Designing a minibinder against Klebsiella NPr

The target is the phosphocarrier protein NPr from Klebsiella, a phosphate relay in the nitrogen-related phosphotransferase system.

Target sequence: MSYLQAYIRIRNPSGLHARPAAQLVKTVKALDFPVEIAHTRHPERFVNAGSLMKLLSLGVSRGDEIIVRLPAGKEVEMVNLQALINAGLGEYID

The starting design is a helical minibinder of 64 residues: PSEEEIRKARKRRAALKELGKAIRELIRLIEAFIAKGGTNPKLAQQIKDTIEIIELVLDELDAV

Structure prediction before any mutation:
């Protein structure tokens, strides 16, 4: 199984908490392929990004990095996901 | 109880805690929305967002 991976810093003031996590879930559920995410503190522990509770369990704080993993061939979707996450998933970041 | 049963119970408890937080926030938002005339579009959007969180947490509880 081949994957695309990207490292993304989370700049949301309270990290990947319920509101931005729910936005990410909504985006991921609109895709017809799985998206997985790990905290770089535990890069072997990928969770399905379509589960709000699993995303929250990662414990991603402001300034932490995550690893986003998509199937190979989904480069456009990866670019779009990175843009949404870098923009703050519906929250103000600066 | 088995390790799997303990893990499932922890997941359920965490989801119930998140549900409680979201319900309290929803109540607060509805009270603010009514207090401000029931037409504030930013509060309406925040209510909608909080309902979506509740729905996601309920889906997780149904799966467990």
């Amino acid at each position: 199984m081949s994957y695309l991976q990207a490292y993304i810093r989370i700049r949301n003031p309270s990290g990947l908490h319920a509101r931005p996590a729910a936005q990410l879930v909504k985006t991921v559920k609109a895709l017809d392929f799985p998206v997985e995410i790990a905290h770089t503190r535990h890069p072997e522990r990928f969770v399905n990004a379509g589960s709000l509770m699993k995303l929250l369990s990662l414990g991603v704080s402001r300034g932490d990095e995550i690893i986003v993993r998509l199937p190979a061939g989904k480069e456009v979707e990866m670019v779009n996901l990175q843009a949404l996450i870098n923009a703050g998933l519906g929250e103000y970041i600066d | 109880p088995s390790e799997e049963e303990i893990r499932k119970a922890r997941k359920r408890r965490a989801a119930l805690k998140e549900l409680g937080k979201a319900i309290r926030e929803l109540i607060r938002l509805i009270e603010a929305f009514i207090a401000k005339g029931g037409t504030n579009p930013k509060l309406a959007q925040q209510i909608k967002d909080t309902i979506e969180i509740i729905e996601l947490v309920l889906d997780e509880l149904d799966a467990v």

The site spans two helical stretches of the target. One carries Ala18, Arg19, Ala22, Gln23, Val25, Lys26 and Lys29. The other carries Leu52, Met53, Lys54 and Leu56, with Ser51 in the loop just before it.

At the start, binder helix 1 places Ala15 and Glu18 against the stretch around target Met53, while binder helix 2 meets the site with Glu52, Ile53, Leu56 and Glu60. Each mutant is made from the best design so far, called the incumbent, and compared with it. All structures and effects described here come from calculation, not from experiment.

Problem. What happens with E60Q, which turns an acid on binder helix 2 into its amide?

Solution. The mutation is predicted to be severely damaging. Binder Glu60 lies against target Ser51 and Met53, hydrogen bonding to Ser51 and to the backbone of target Leu52. With glutamine, the model finds no reliable placement for the binder. The two side chains are nearly the same shape, so this spot probably needs a carboxylate, whose oxygens can both accept hydrogen bonds.

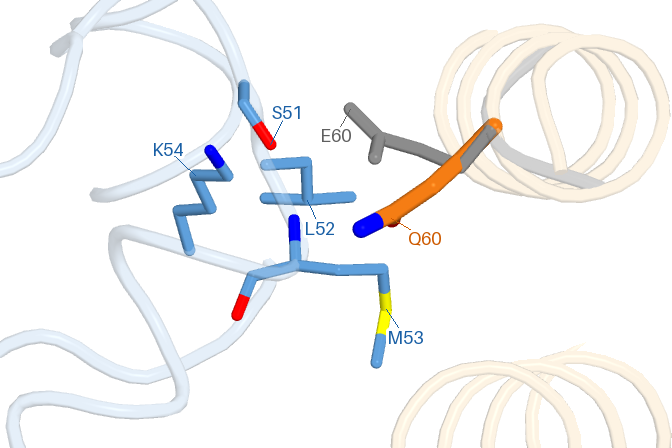
E60Q laid onto the earlier design's pose, with the old side chain in gray, the new one in orange and target Ser51, Leu52, Met53 and Lys54 in blue. In every panel, a dashed line is a polar contact in that particular model; the description keeps to bonds found in a majority of the models.

Problem. Does K42R, an exchange of positive side chains on helix 2, matter?

Solution. It is predicted to be tolerated, with no real change, and the starting design stays. Neither lysine nor arginine keeps a steady contact with the target from here.

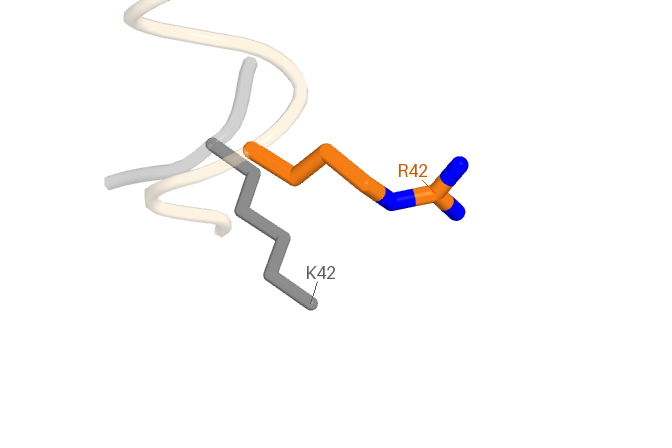
K42R, with no target residue near enough to be drawn.

Problem. How does E18V/L56V fare, with a valine placed on each binder helix?

Solution. The calculation strongly disfavors the pair. In the incumbent, binder Glu18 rests on target Met53 and Leu56, and binder Leu56 sits among target Ala22, Val25 and Leu52. The mutant has no dependable bound arrangement. Valine is short and suits helices poorly, which could hurt at either position, so neither mutation can be singled out.

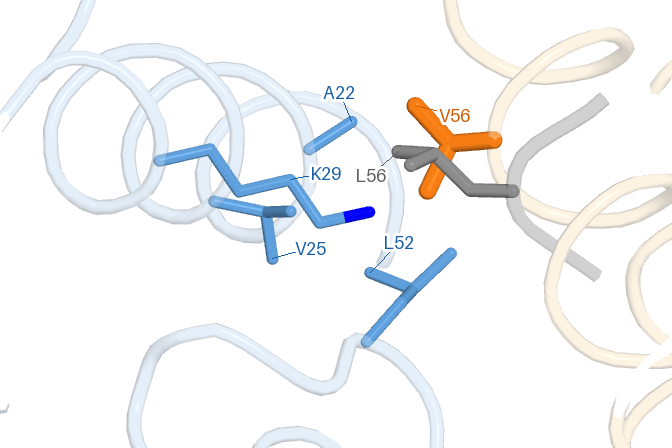
L56V beside target Ala22, Val25, Lys29 and Leu52.

Problem. What about E18Y, which puts an aromatic ring on helix 1?

Solution. This mutant is predicted to bind about as well as the incumbent and is not kept. Tyrosine covers target Met53 and Leu56 just as glutamate does, suggesting that the charge is dispensable here. Elsewhere, binder Glu52 settles against target Lys26 and binder Glu60 adds a hydrogen bond to the backbone of target Met53, without a net benefit.

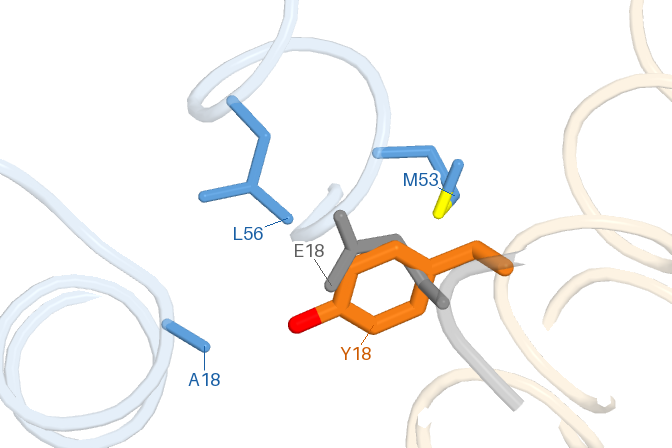
E18Y with target Ala18, Met53 and Leu56.

Problem. E52L replaces an acid on helix 2 with a hydrophobic side chain. What follows?

Solution. The mutant is predicted to bind far better and becomes the incumbent. Binder Glu52 forms a salt bridge with target Lys26, whereas the leucine packs against both Lys26 and Ala22. Binder Asp49 also comes to rest on target Arg19, and binder Leu56 on target Lys29. An exposed salt bridge competes with water, so covering the alanine and the lysine's hydrocarbon stem is plausibly worth more.

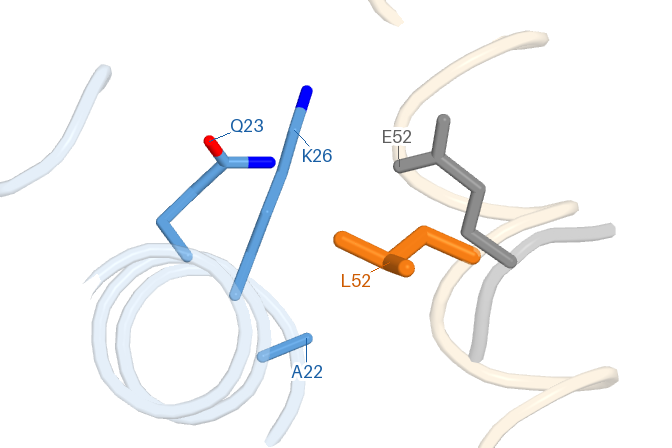
E52L with target Ala22, Gln23 and Lys26.

Problem. What is the effect of L56A, one turn farther along binder helix 2?

Solution. By the model, this mutant is much less likely to bind. Binder Leu56 fills the space among target Ala22, Val25, Lys29 and Leu52, and with alanine no convincing complex emerges. Alanine is comfortable in helices, so the likely cause is lost hydrophobic packing.

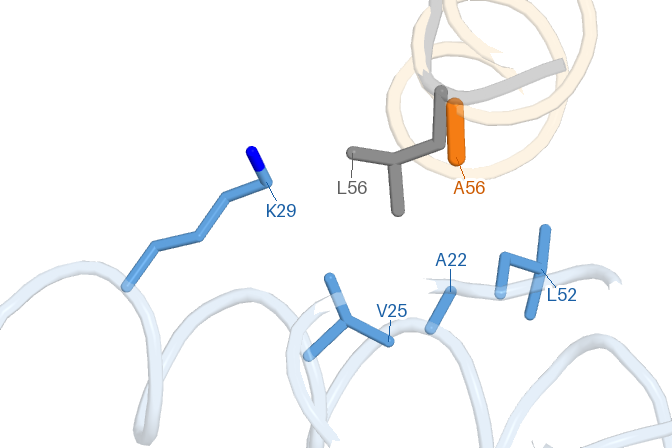
L56A laid onto the earlier design's pose, near target Ala22, Val25, Lys29 and Leu52.

Problem. D49F trades another acid on helix 2 for a hydrophobic residue. How does it compare?

Solution. It is computed to be highly unfavorable. Binder Asp49 lies against target Arg19, forms a salt bridge with it and hydrogen bonds to target Gln23. Phenylalanine can supply neither polar interaction, and the binder's position becomes uncertain. This part of the site appears to want a small polar partner.

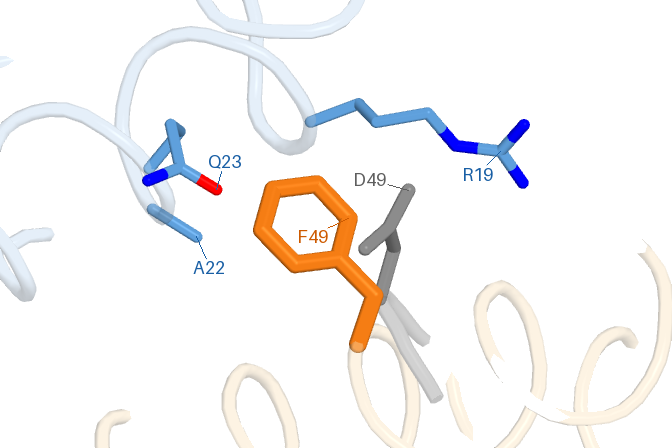
D49F near target Arg19, Ala22 and Gln23.

Problem. What does K11F do, with a ring in place of a lysine on helix 1?

Solution. It is strongly favored by the calculation and joins E52L in the incumbent. Binder Lys11 has no lasting contact with the target, but Phe11 reaches target Met53. Aromatic rings pack well against methionine's flexible, sulfur-containing side chain, and the gain probably comes from covering more of it.

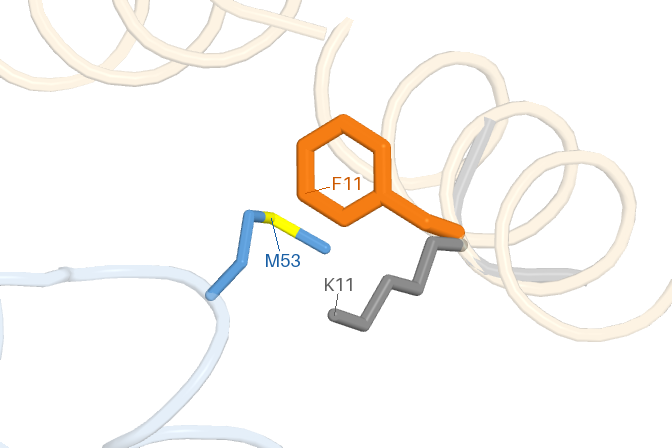
K11F with target Met53.

Problem. E25L/E60D removes an acid from helix 1 and shortens one on helix 2. What is the result?

Solution. The pair is predicted to be advantageous, and both mutations are carried forward. Binder Glu25 gives up a salt bridge with target Arg19, and the leucine finds no steady partner. Binder Asp60 retains the glutamate's contacts, packing against target Ser51 and Met53 and hydrogen bonding to Ser51 and the backbone of target Leu52 and Met53. A salt bridge also appears between binder Asp59 and target Lys29. The shorter acid may seat the helix more snugly, but the credit cannot be divided between the mutations.

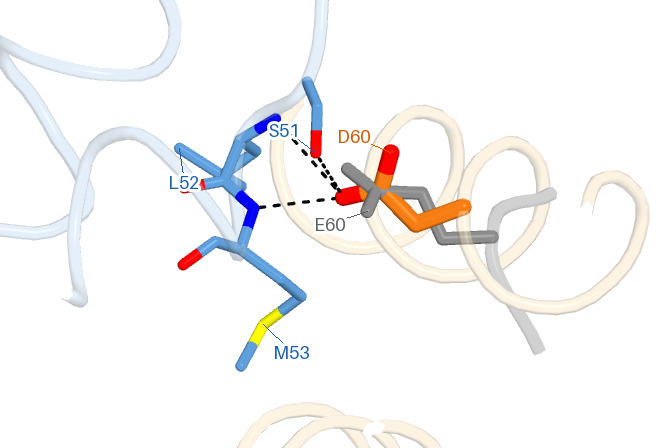
E60D with target Ser51, Leu52 and Met53.

Problem. How does the design respond to I53L, a swap of isomers on helix 2?

Solution. The mutant is predicted to bind far worse. Binder Ile53 touches target Ala18 and Arg19, while leucine keeps Ala18 and exchanges Arg19 for target Leu52. Packing is also lost between binder Asp49 and target Arg19, and between binder Glu18 and target Leu56. Moving one branch of a side chain seems enough to disturb the fit of both helices.

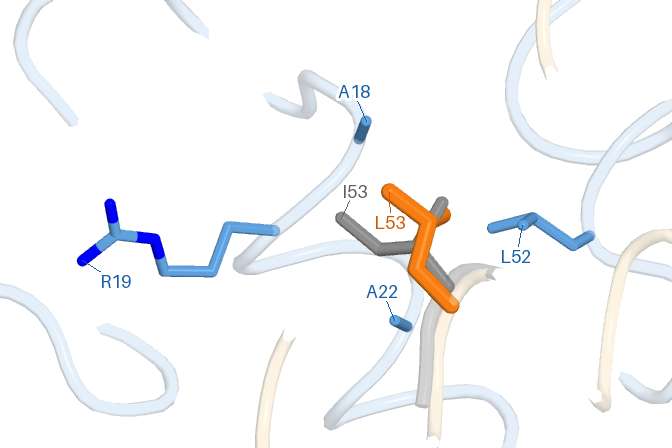
I53L among target Ala18, Arg19, Ala22 and Leu52.

Problem. A14M/V57W enlarges a side chain on each binder helix. What does that bring?

Solution. The combination is heavily disfavored by the calculation. Binder Ala14 only grazes target Met53, and binder Val57 only brushes target Leu52 and Met53. Their replacements pack against those residues, with the tryptophan also reaching target Leu56. However, binder Ala15 loses target Met53, and binder Glu18 loses target Met53 and Leu56. The added bulk may prop helix 1 away from the surface, though either mutation could be responsible.

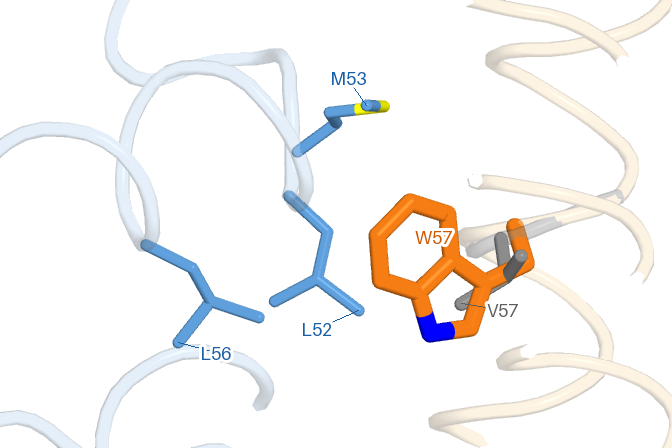
V57W with target Leu52, Met53 and Leu56.

Problem. What happens when D60Q puts a longer, neutral amide on helix 2?

Solution. The change is computed to be very unfavorable. Binder Asp60 hydrogen bonds to target Ser51 and the adjoining backbone, while glutamine leaves the complex without a trustworthy arrangement. This echoes E60Q, and the gains made elsewhere do not compensate.

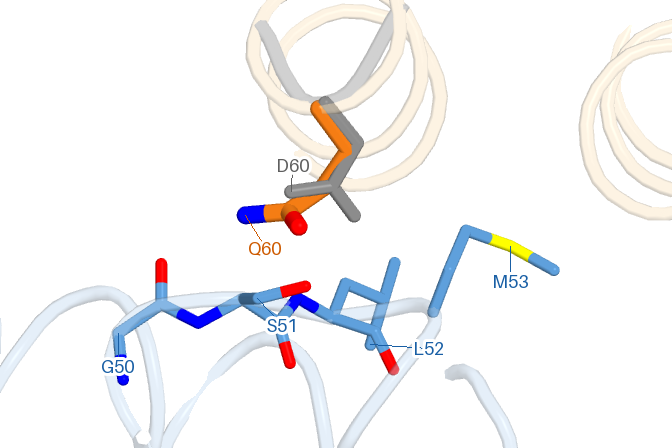
D60Q laid onto the earlier design's pose, near target Gly50, Ser51, Leu52 and Met53.

Problem. And D60N, an amide of the same length as the aspartate?

Solution. It too is predicted to be severely damaging. Asparagine should fit the space beside target Ser51, yet the model cannot place the binder with confidence, which points to charge. Target Leu52 and Met53 begin a helix, where free backbone NH groups typically welcome an anion.

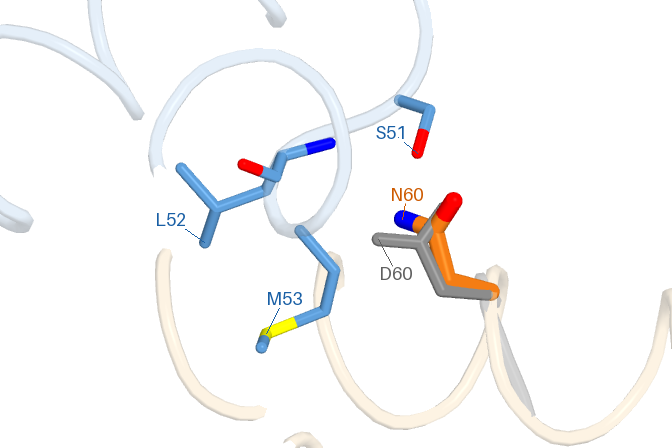
D60N laid onto the earlier design's pose, near target Ser51, Leu52 and Met53.

Problem. How does D60M fare, with a flexible hydrophobic side chain at the same position?

Solution. The model makes binding much less likely. Methionine could in principle lie against target Met53, but it cannot reproduce the hydrogen bonds of binder Asp60, and no well-defined complex results.

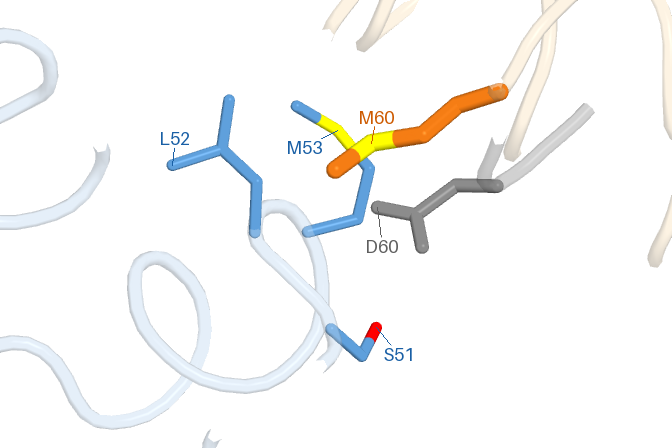
D60M near target Ser51, Leu52 and Met53.

Problem. L56F/L58Q replaces two leucines on binder helix 2, one with a ring and one with an amide. What is the effect?

Solution. The pair is predicted to be tolerated without a gain, so the incumbent stands. Binder Phe56 keeps the leucine's contacts with target Ala22, Val25, Lys29 and Leu52 and adds target Lys26. Binder position 58 has no steady contact in either form. The patch apparently has room for a larger hydrophobic residue.

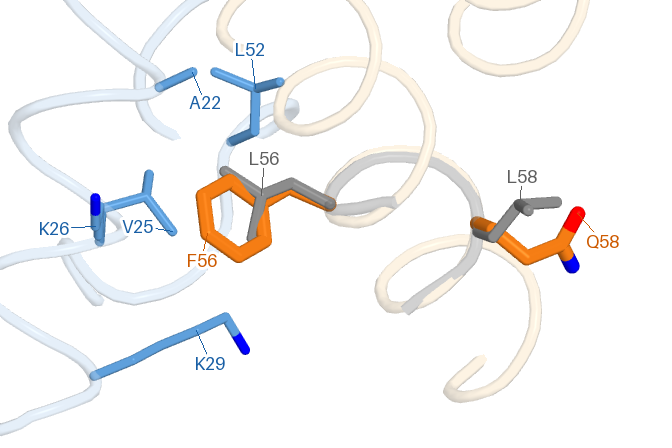
L56F/L58Q with target Ala22, Val25, Lys26, Lys29 and Leu52.

Problem. What comes of A15W, which swaps a methyl group on helix 1 for the largest side chain?

Solution. Much worse binding is predicted. Alanine and tryptophan both lie against target Met53, so the contacts do not explain the result. Crowding is one possibility.

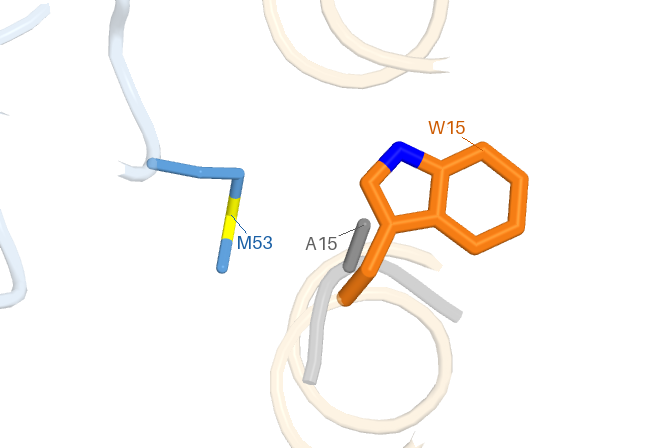
A15W with target Met53.

Problem. L25E/V57L restores an acid on helix 1 and lengthens a hydrophobic side chain on helix 2. How does it compare?

Solution. It is computed to be roughly neutral and is not adopted. Binder Leu57 packs against target Leu52 and Met53, which valine hardly reaches. The restored binder Glu25 does not regain its salt bridge with target Arg19. Both positions seem to allow these modest changes, although opposing effects could be cancelling.

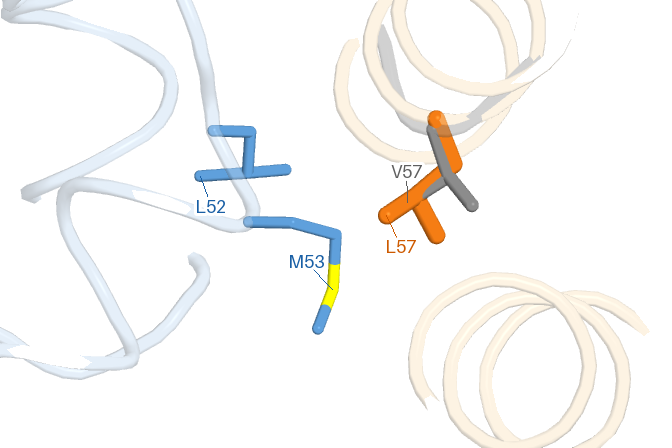
V57L with target Leu52 and Met53.

The best design overall is K11F/E25L/E52L/E60D. It is predicted to bind far better than the start, and its interface is modelled with confidence.

Final sequence: PSEEEIRKARFRRAALKELGKAIRLLIRLIEAFIAKGGTNPKLAQQIKDTILIIELVLDDLDAV

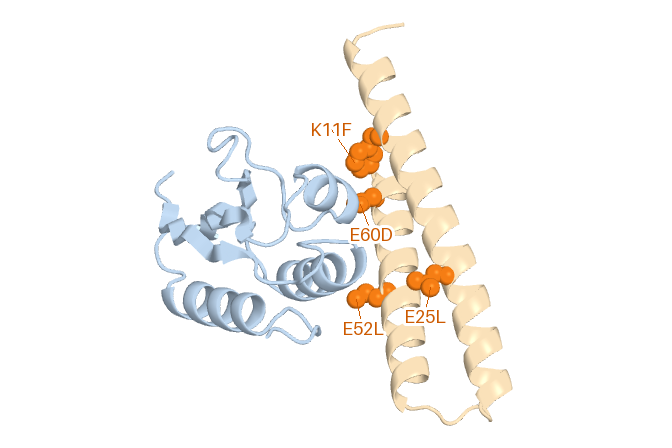
The whole final complex, with the target in pale blue, the binder in pale orange and the side chains that differ from the start as orange spheres.

Against this target, the predictions favor a hydrophobic face held by well-placed acids. The clearest preference is for a carboxylate at binder position 60, facing target Ser51 and the backbone of Leu52 and Met53. Aspartate and glutamate both serve there. Binder Asp49 pairs with target Arg19, and binder Asp59 with target Lys29, although no mutant tests the latter.

Between these acids, the calculation favors leucine at binder position 52, isoleucine at 53 and a large hydrophobic residue, leucine or phenylalanine, at 56. Around target Met53, it favors a ring at binder position 11 and a small residue at 15, and accepts glutamate or tyrosine at 18.

The predictions argue against neutralizing binder position 60, putting phenylalanine at 49 or leucine at 53, shrinking 56, and adding bulk at 15 or at 14 and 57 together.